# Designing a nanobody against an HxlR-type helix-turn-helix protein

The target is an HTH hxlR-type domain-containing protein from the Terrabacteria group.

Target sequence: MSDPICPGSIERLLEILEGKWTLLLLRHLFNGVKRFGELRRALHPISPKTLTDRLRLLEEREIVTRTVYSEVPLHVEYQLTERGRRLEPIFIAMGVWVQSDASDPKNEPVSKSLSS

Starting nanobody, numbered sequentially rather than by an antibody scheme: QVQLQESGGGLVQAGGSLRLSCAASGRSIGSYSSGWFRQAPGKEREFVAAVNRSNGSTYNADSVKGRFTISRDNAKNTVSLQMNSLKPEDTAVYYCAASEDLFSLVTGLAYWGQGTQVTVSS

All structures and binding effects described here are computed, and none has been measured.

## CDR3, positions 102 to 109

What does L109->Y do to the starting nanobody?

Prediction: The design is inferior by the score. Neither version settles into a reliable pose on the target, so no contact explains the drop. The starting sequence remains the template, the best design so far and the one that receives the next mutation.

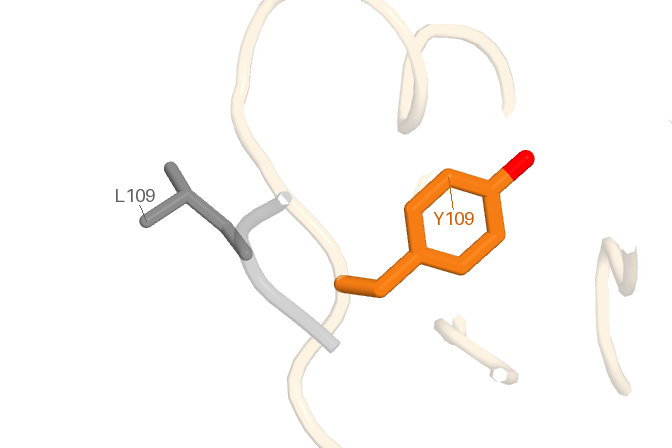
L109->Y, with no target residue near enough to draw; close-ups show the old side chain in gray, the new one in orange and target residues in blue. Throughout, dashed lines are the polar contacts of just the one model drawn; a bond that most other predictions lack is treated as absent in the text.

How does a positive charge fare in L102->R?

Prediction: It comes out behind. Arginine replaces a hydrophobic side chain, but the placement is uncertain before and after, so the cause is unclear.

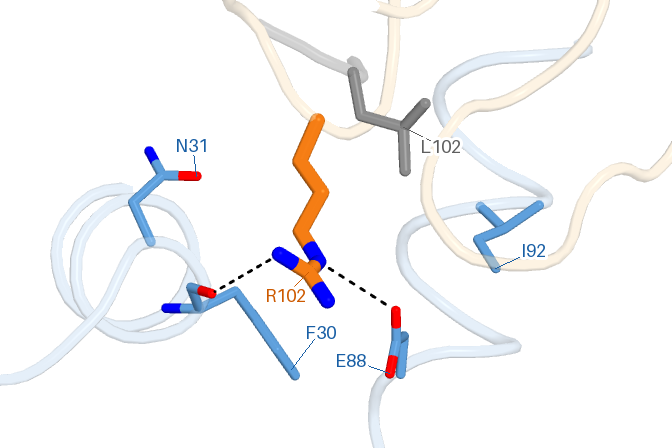
L102->R with target residues F30, N31, E88 and I92.

What about arginine one position along, F103->R?

Prediction: Predicted affinity decreases. An aromatic ring gives way to a flexible, charged chain, again without a dependable pose to interpret.

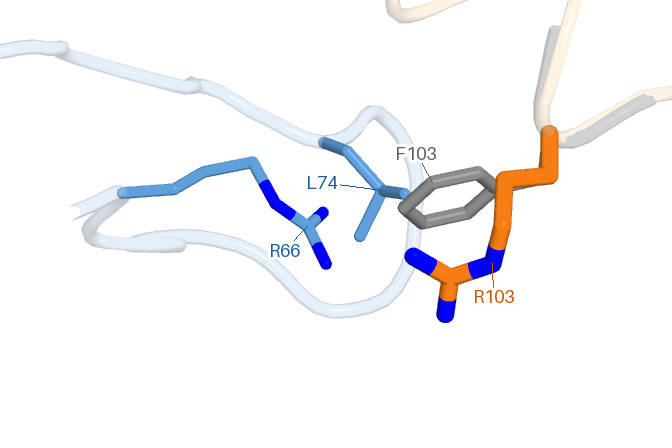
F103->R with target residues R66 and L74.

Does the shape of the side chain matter in L109->I?

Prediction: The design is about level with the template. Isoleucine keeps leucine's size and hydrophobicity and makes no consistent contact with the target. Leucine is retained.

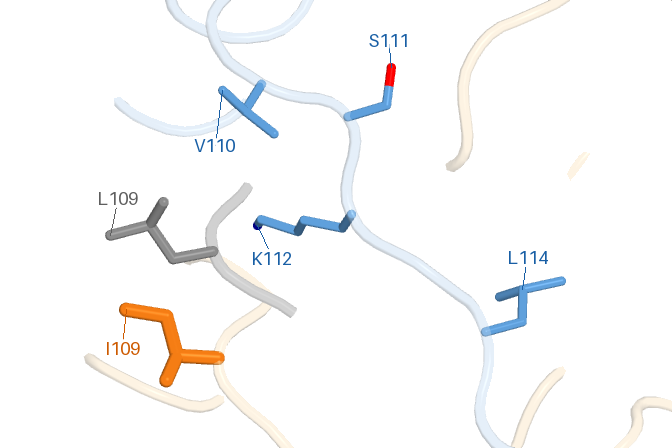
L109->I with target residues V110, S111, K112 and L114.

What follows from adding a methyl group with G108->A?

Prediction: The score hardly moves. Alanine restricts the backbone more than glycine does, but the pose stays unresolved and the mutation is not kept.

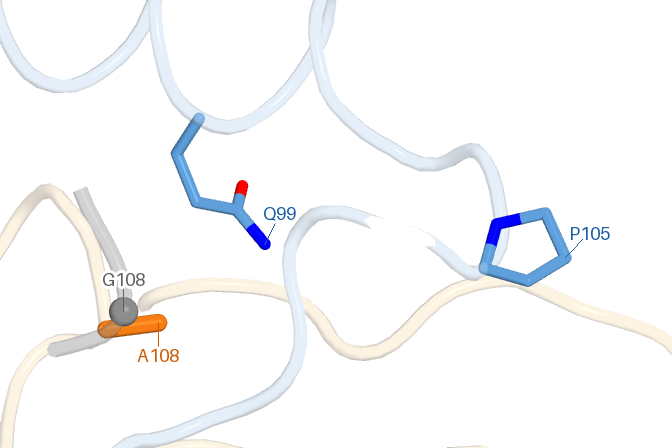
G108->A with target residues Q99 and P105.

How does a negative charge fare in V106->E?

Prediction: This design falls behind the template. A small hydrophobic residue becomes a longer, acidic one, and neither version is placed well enough to show why that hurts.

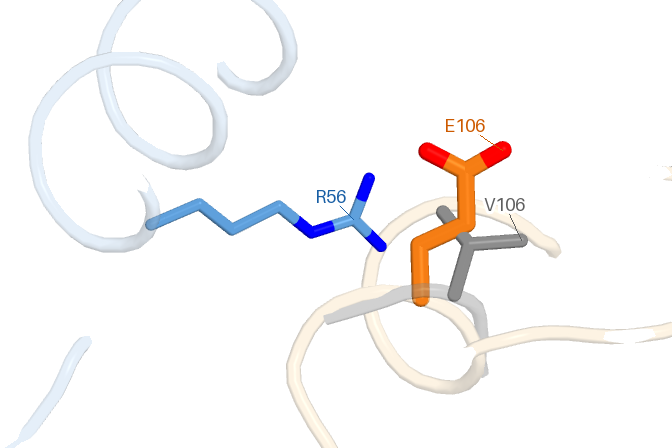
V106->E with target residue R56.

What happens with a different aromatic ring, F103->W?

Prediction: Predicted affinity increases greatly, and this design becomes the template. Where the phenylalanine version had no reliable pose, W103 rests against the target's R27, F91, M94, G95 and V98, all in helices.

The broad indole ring probably suits this patch because it can cover hydrophobic side chains and lie close to the helix at G95, which has no side chain in the way.

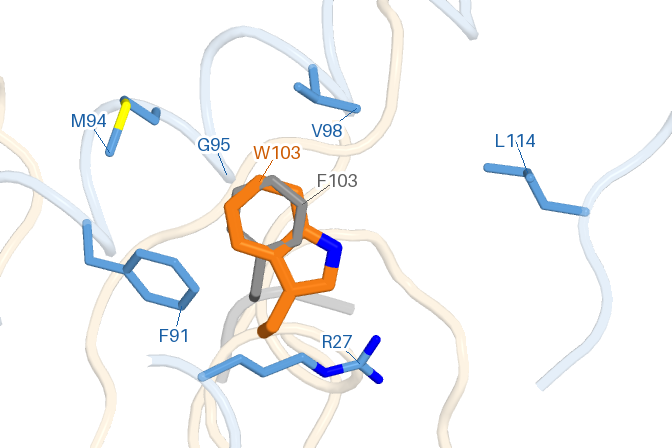
F103->W with target residues R27, F91, M94, G95, V98 and L114.

## CDR3, positions 100 to 107

What is the effect of removing a charge with E100->L?

Prediction: The two designs come out about even, so E100 stays. Its backbone formed a hydrogen bond to the target's N31, which L100 only grazes. Meanwhile the binder's D101 and the backbone of its L102 gain hydrogen bonds to N31, which may offset the loss.

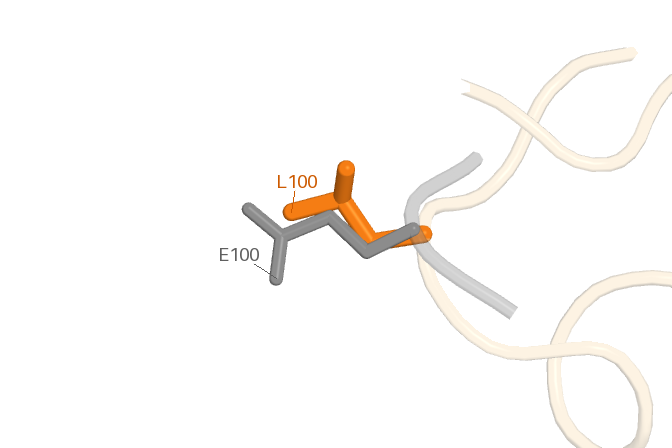
E100->L, with no target residue near enough to draw.

What if a side chain is removed altogether, as in W103->G?

Prediction: The design is far inferior by the score, and its pose becomes uncertain. Glycine offers nothing to replace the ring's packing against the target's R27, F91, M94, G95 and V98, which supports reading W103 as an anchor.

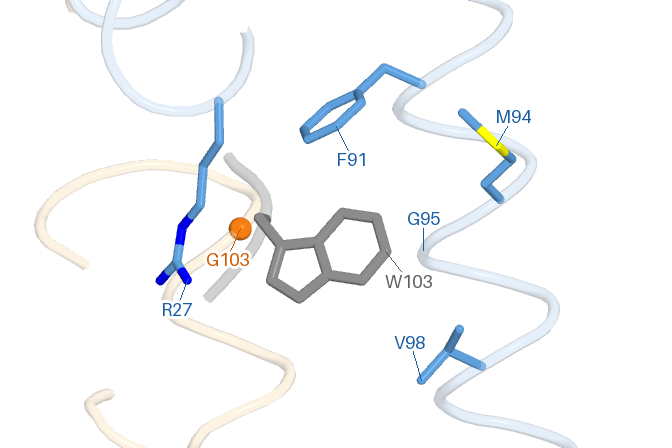
W103->G with target residues R27, F91, M94, G95 and V98.

How does D101->Y compare with the template?

Prediction: It comes out far behind. D101 forms a salt bridge with the target's R27, and the tyrosine version has no trustworthy pose. Tyrosine is bulkier and uncharged, so the lost charge pairing is a likely cause, though crowding may contribute.

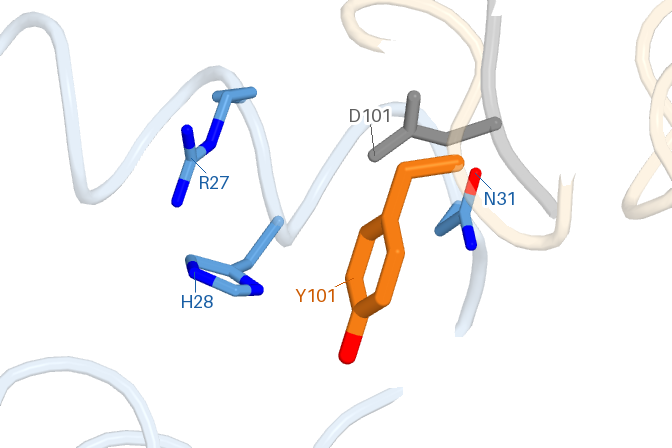
D101->Y with target residues R27, H28 and N31.

What does L102->R do now that position 103 is tryptophan?

Prediction: Predicted affinity decreases sharply, and the pose is no longer well defined. L102 lies against the target's E88 and I92. Although arginine could in principle pair with E88, it fares worse on both templates, suggesting that this spot needs hydrophobic packing more than an opposite charge.

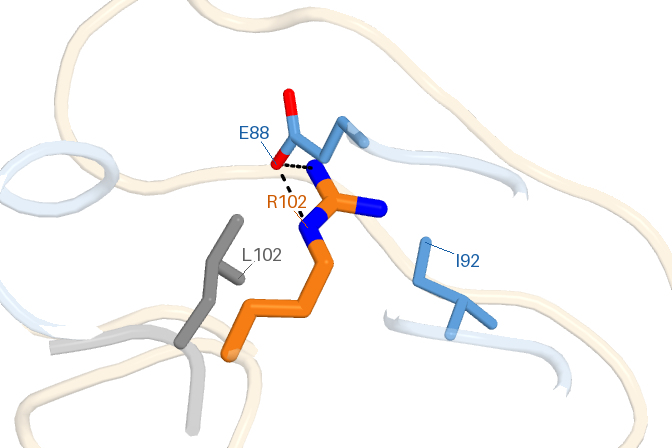
L102->R with target residues E88 and I92.

What comes of placing a ring at position 106, with V106->F?

Prediction: The design trails the template by a wide margin. V106 sits against the target's I92, G95 and V96, while the F106 version finds no reliable placement. Valine seems to fit a tight space along the helix that cannot take a phenyl ring.

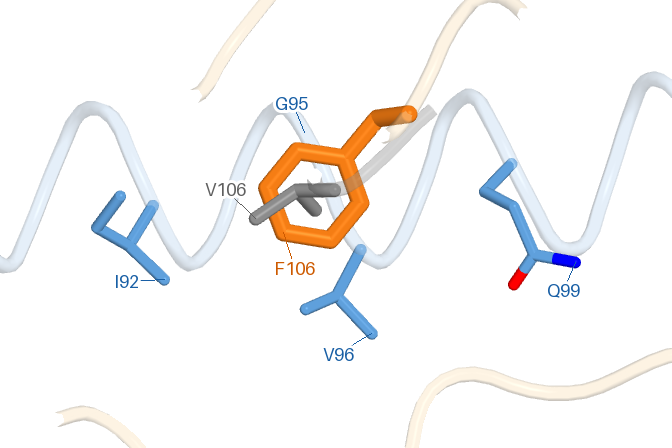
V106->F with target residues I92, G95, V96 and Q99.

And how does the neighbouring mutation T107->L fare?

Prediction: It is much inferior by the score. T107 packs against the target's G95 and V98, and with leucine the pose becomes doubtful. The longer side chain may crowd the helix, or threonine's branching and hydroxyl may help shape the loop; this design cannot separate the two.

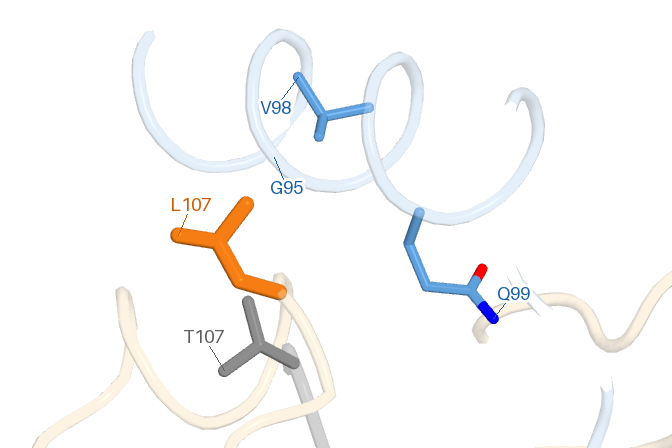
T107->L with target residues G95, V98 and Q99.

## CDR2, position 55

What does N55->W do in the CDR2 loop?

Prediction: The design comes out far ahead and is the new template. N55 only brushed the target's R85, whereas W55 packs against F30, L80 and R85. The indole probably gains by covering a hydrophobic patch, between the target's helices and a strand, that asparagine left largely unused.

The pose also shifts. The binder's N52 now packs against the target's E88, and its R53 and S54 form hydrogen bonds to the backbone of N31. In exchange, S54 gives up its packing on N31 and its bond to the F30 backbone, and the binder's E100 loses its backbone bond to N31. The gain may therefore reflect this rearrangement as well as the ring itself.

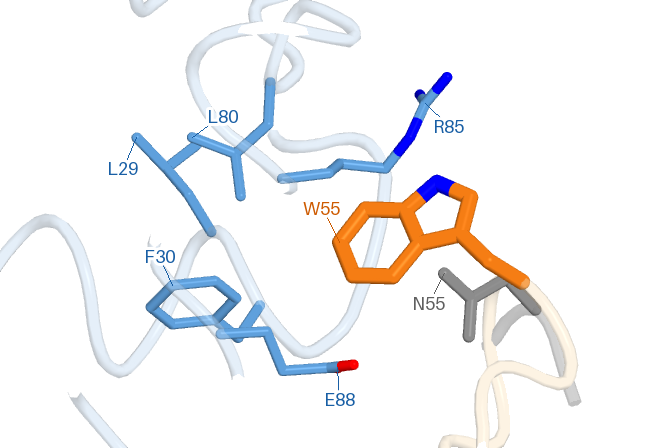
N55->W with target residues L29, F30, L80, R85 and E88.

How does a small polar residue compare here, in W55->T?

Prediction: Predicted affinity drops steeply. Threonine loses the packing against the target's F30 and L80 and scarcely reaches R85. The binder's E100 regains its backbone bond to N31, but R53 and D101 lose their bonds to that target residue, and framework F47 comes away from the target's I92. Both small polar residues tried here do poorly, which suggests that the large ring helps seat the wider interface.

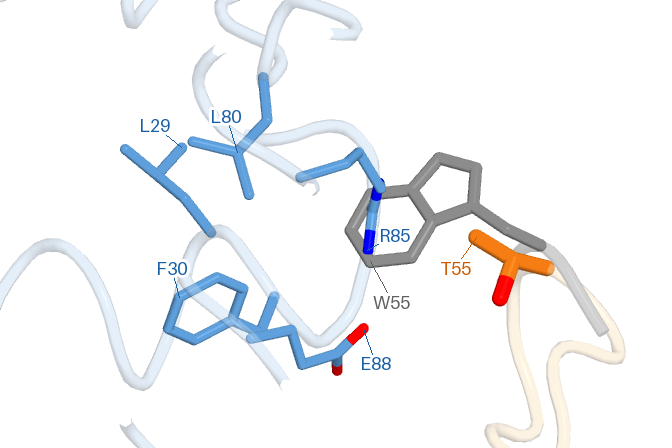
W55->T with target residues L29, F30, L80, R85 and E88.

## CDR3, positions 100 to 106

What happens when a compact hydrophobic residue is used in W103->V?

Prediction: The result is far inferior by the score. Valine still touches the target's R27 and F91 but no longer reaches M94, G95 or V98. The binder also loses the contact of F47 with I92 and the hydrogen bonds from D101 and L102 to N31. Hydrophobicity alone appears insufficient: since even phenylalanine did much worse, the site seems to need tryptophan's size and shape.

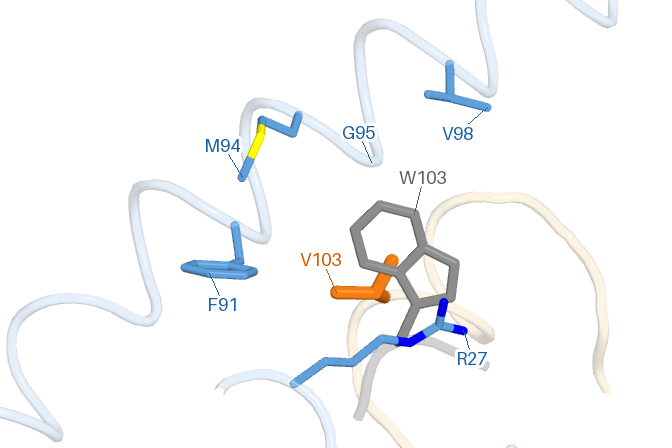
W103->V with target residues R27, F91, M94, G95 and V98.

What does E100->L do on a template carrying W55?

Prediction: This time it comes out ahead, and it is carried forward. Glutamate and leucine both make only glancing contact with the target's N31, so the contacts do not explain the gain. One possibility is that the backbone bond given up in the earlier attempt is already absent here, leaving less to lose. A neutral mutation can be worth retesting after a pose shifts.

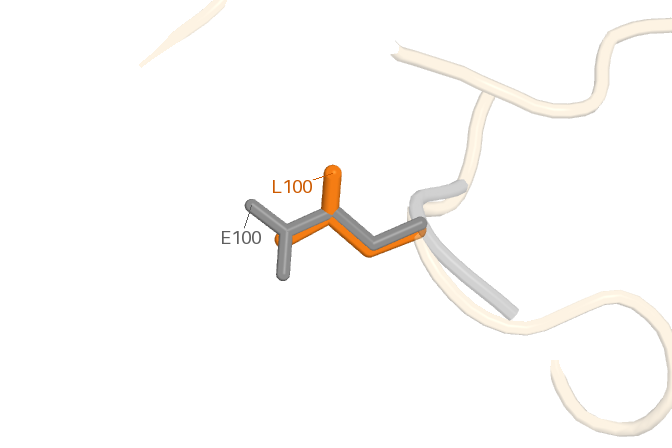
E100->L, with no target residue near enough to draw.

How does one extra carbon affect the fit in V106->L?

Prediction: Predicted affinity decreases, and valine stays. Leucine keeps the contacts with the target's I92 and G95 but loses V96. The binder's L102 trades I92 for F91, while its R53 loses the hydrogen bond to the N31 backbone and moves away from the like charge of the target's K34. As with phenylalanine, a side chain larger than valine appears to disturb a close fit.

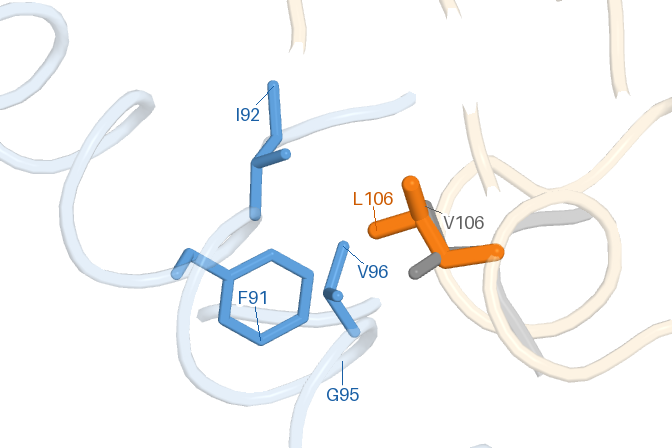
V106->L with target residues F91, I92, G95 and V96.

## The whole interface

The best design carries F103->W + N55->W + E100->L. It is far superior to the starting nanobody by the score, and its interface is modelled with confidence.

Final sequence: QVQLQESGGGLVQAGGSLRLSCAASGRSIGSYSSGWFRQAPGKEREFVAAVNRSWGSTYNADSVKGRFTISRDNAKNTVSLQMNSLKPEDTAVYYCAASLDLWSLVTGLAYWGQGTQVTVSS

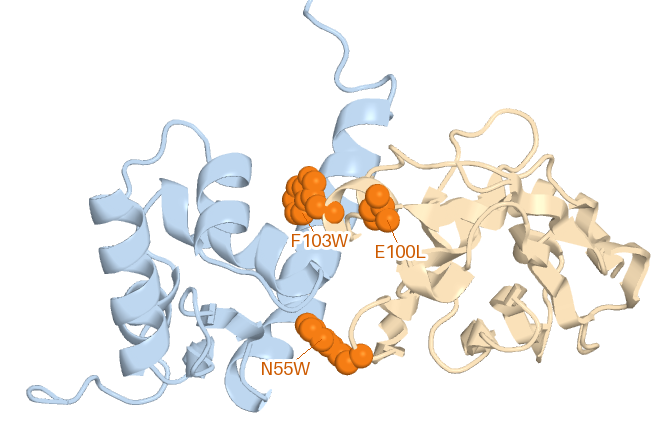
The final complex, with the target in pale blue, the binder in pale orange and the side chains that differ from the start as orange spheres.

The predictions favor a tryptophan on each of two target patches. The binder's W103 covers R27, F91, M94, G95 and V98, and its W55 covers F30, L80, R85 and E88. Every smaller residue compared with tryptophan at these positions falls far behind.

Around W103, they favor keeping the binder's acidic D101 paired with the target's R27, hydrophobic L102 against F30, E88 and I92, and compact V106 and T107 along the helix near G95. Leucine is preferred to glutamate at binder position 100 once W55 is present, for reasons that remain uncertain.

Other modelled contacts were never tested by mutation. The binder's N52 and S57 form hydrogen bonds with the target's E88, R53 and S54 with the backbone of N31, and S104 with R27. Its F47 and Y59 pack against I92.

The predictions argue against shrinking either tryptophan, replacing D101 with tyrosine, putting arginine at 102 or 103 or glutamate at 106, and enlarging 106, 107 or 109. Extra bulk is favored where there is a broad patch to cover, and small side chains where the loop already lies close to the target's helix.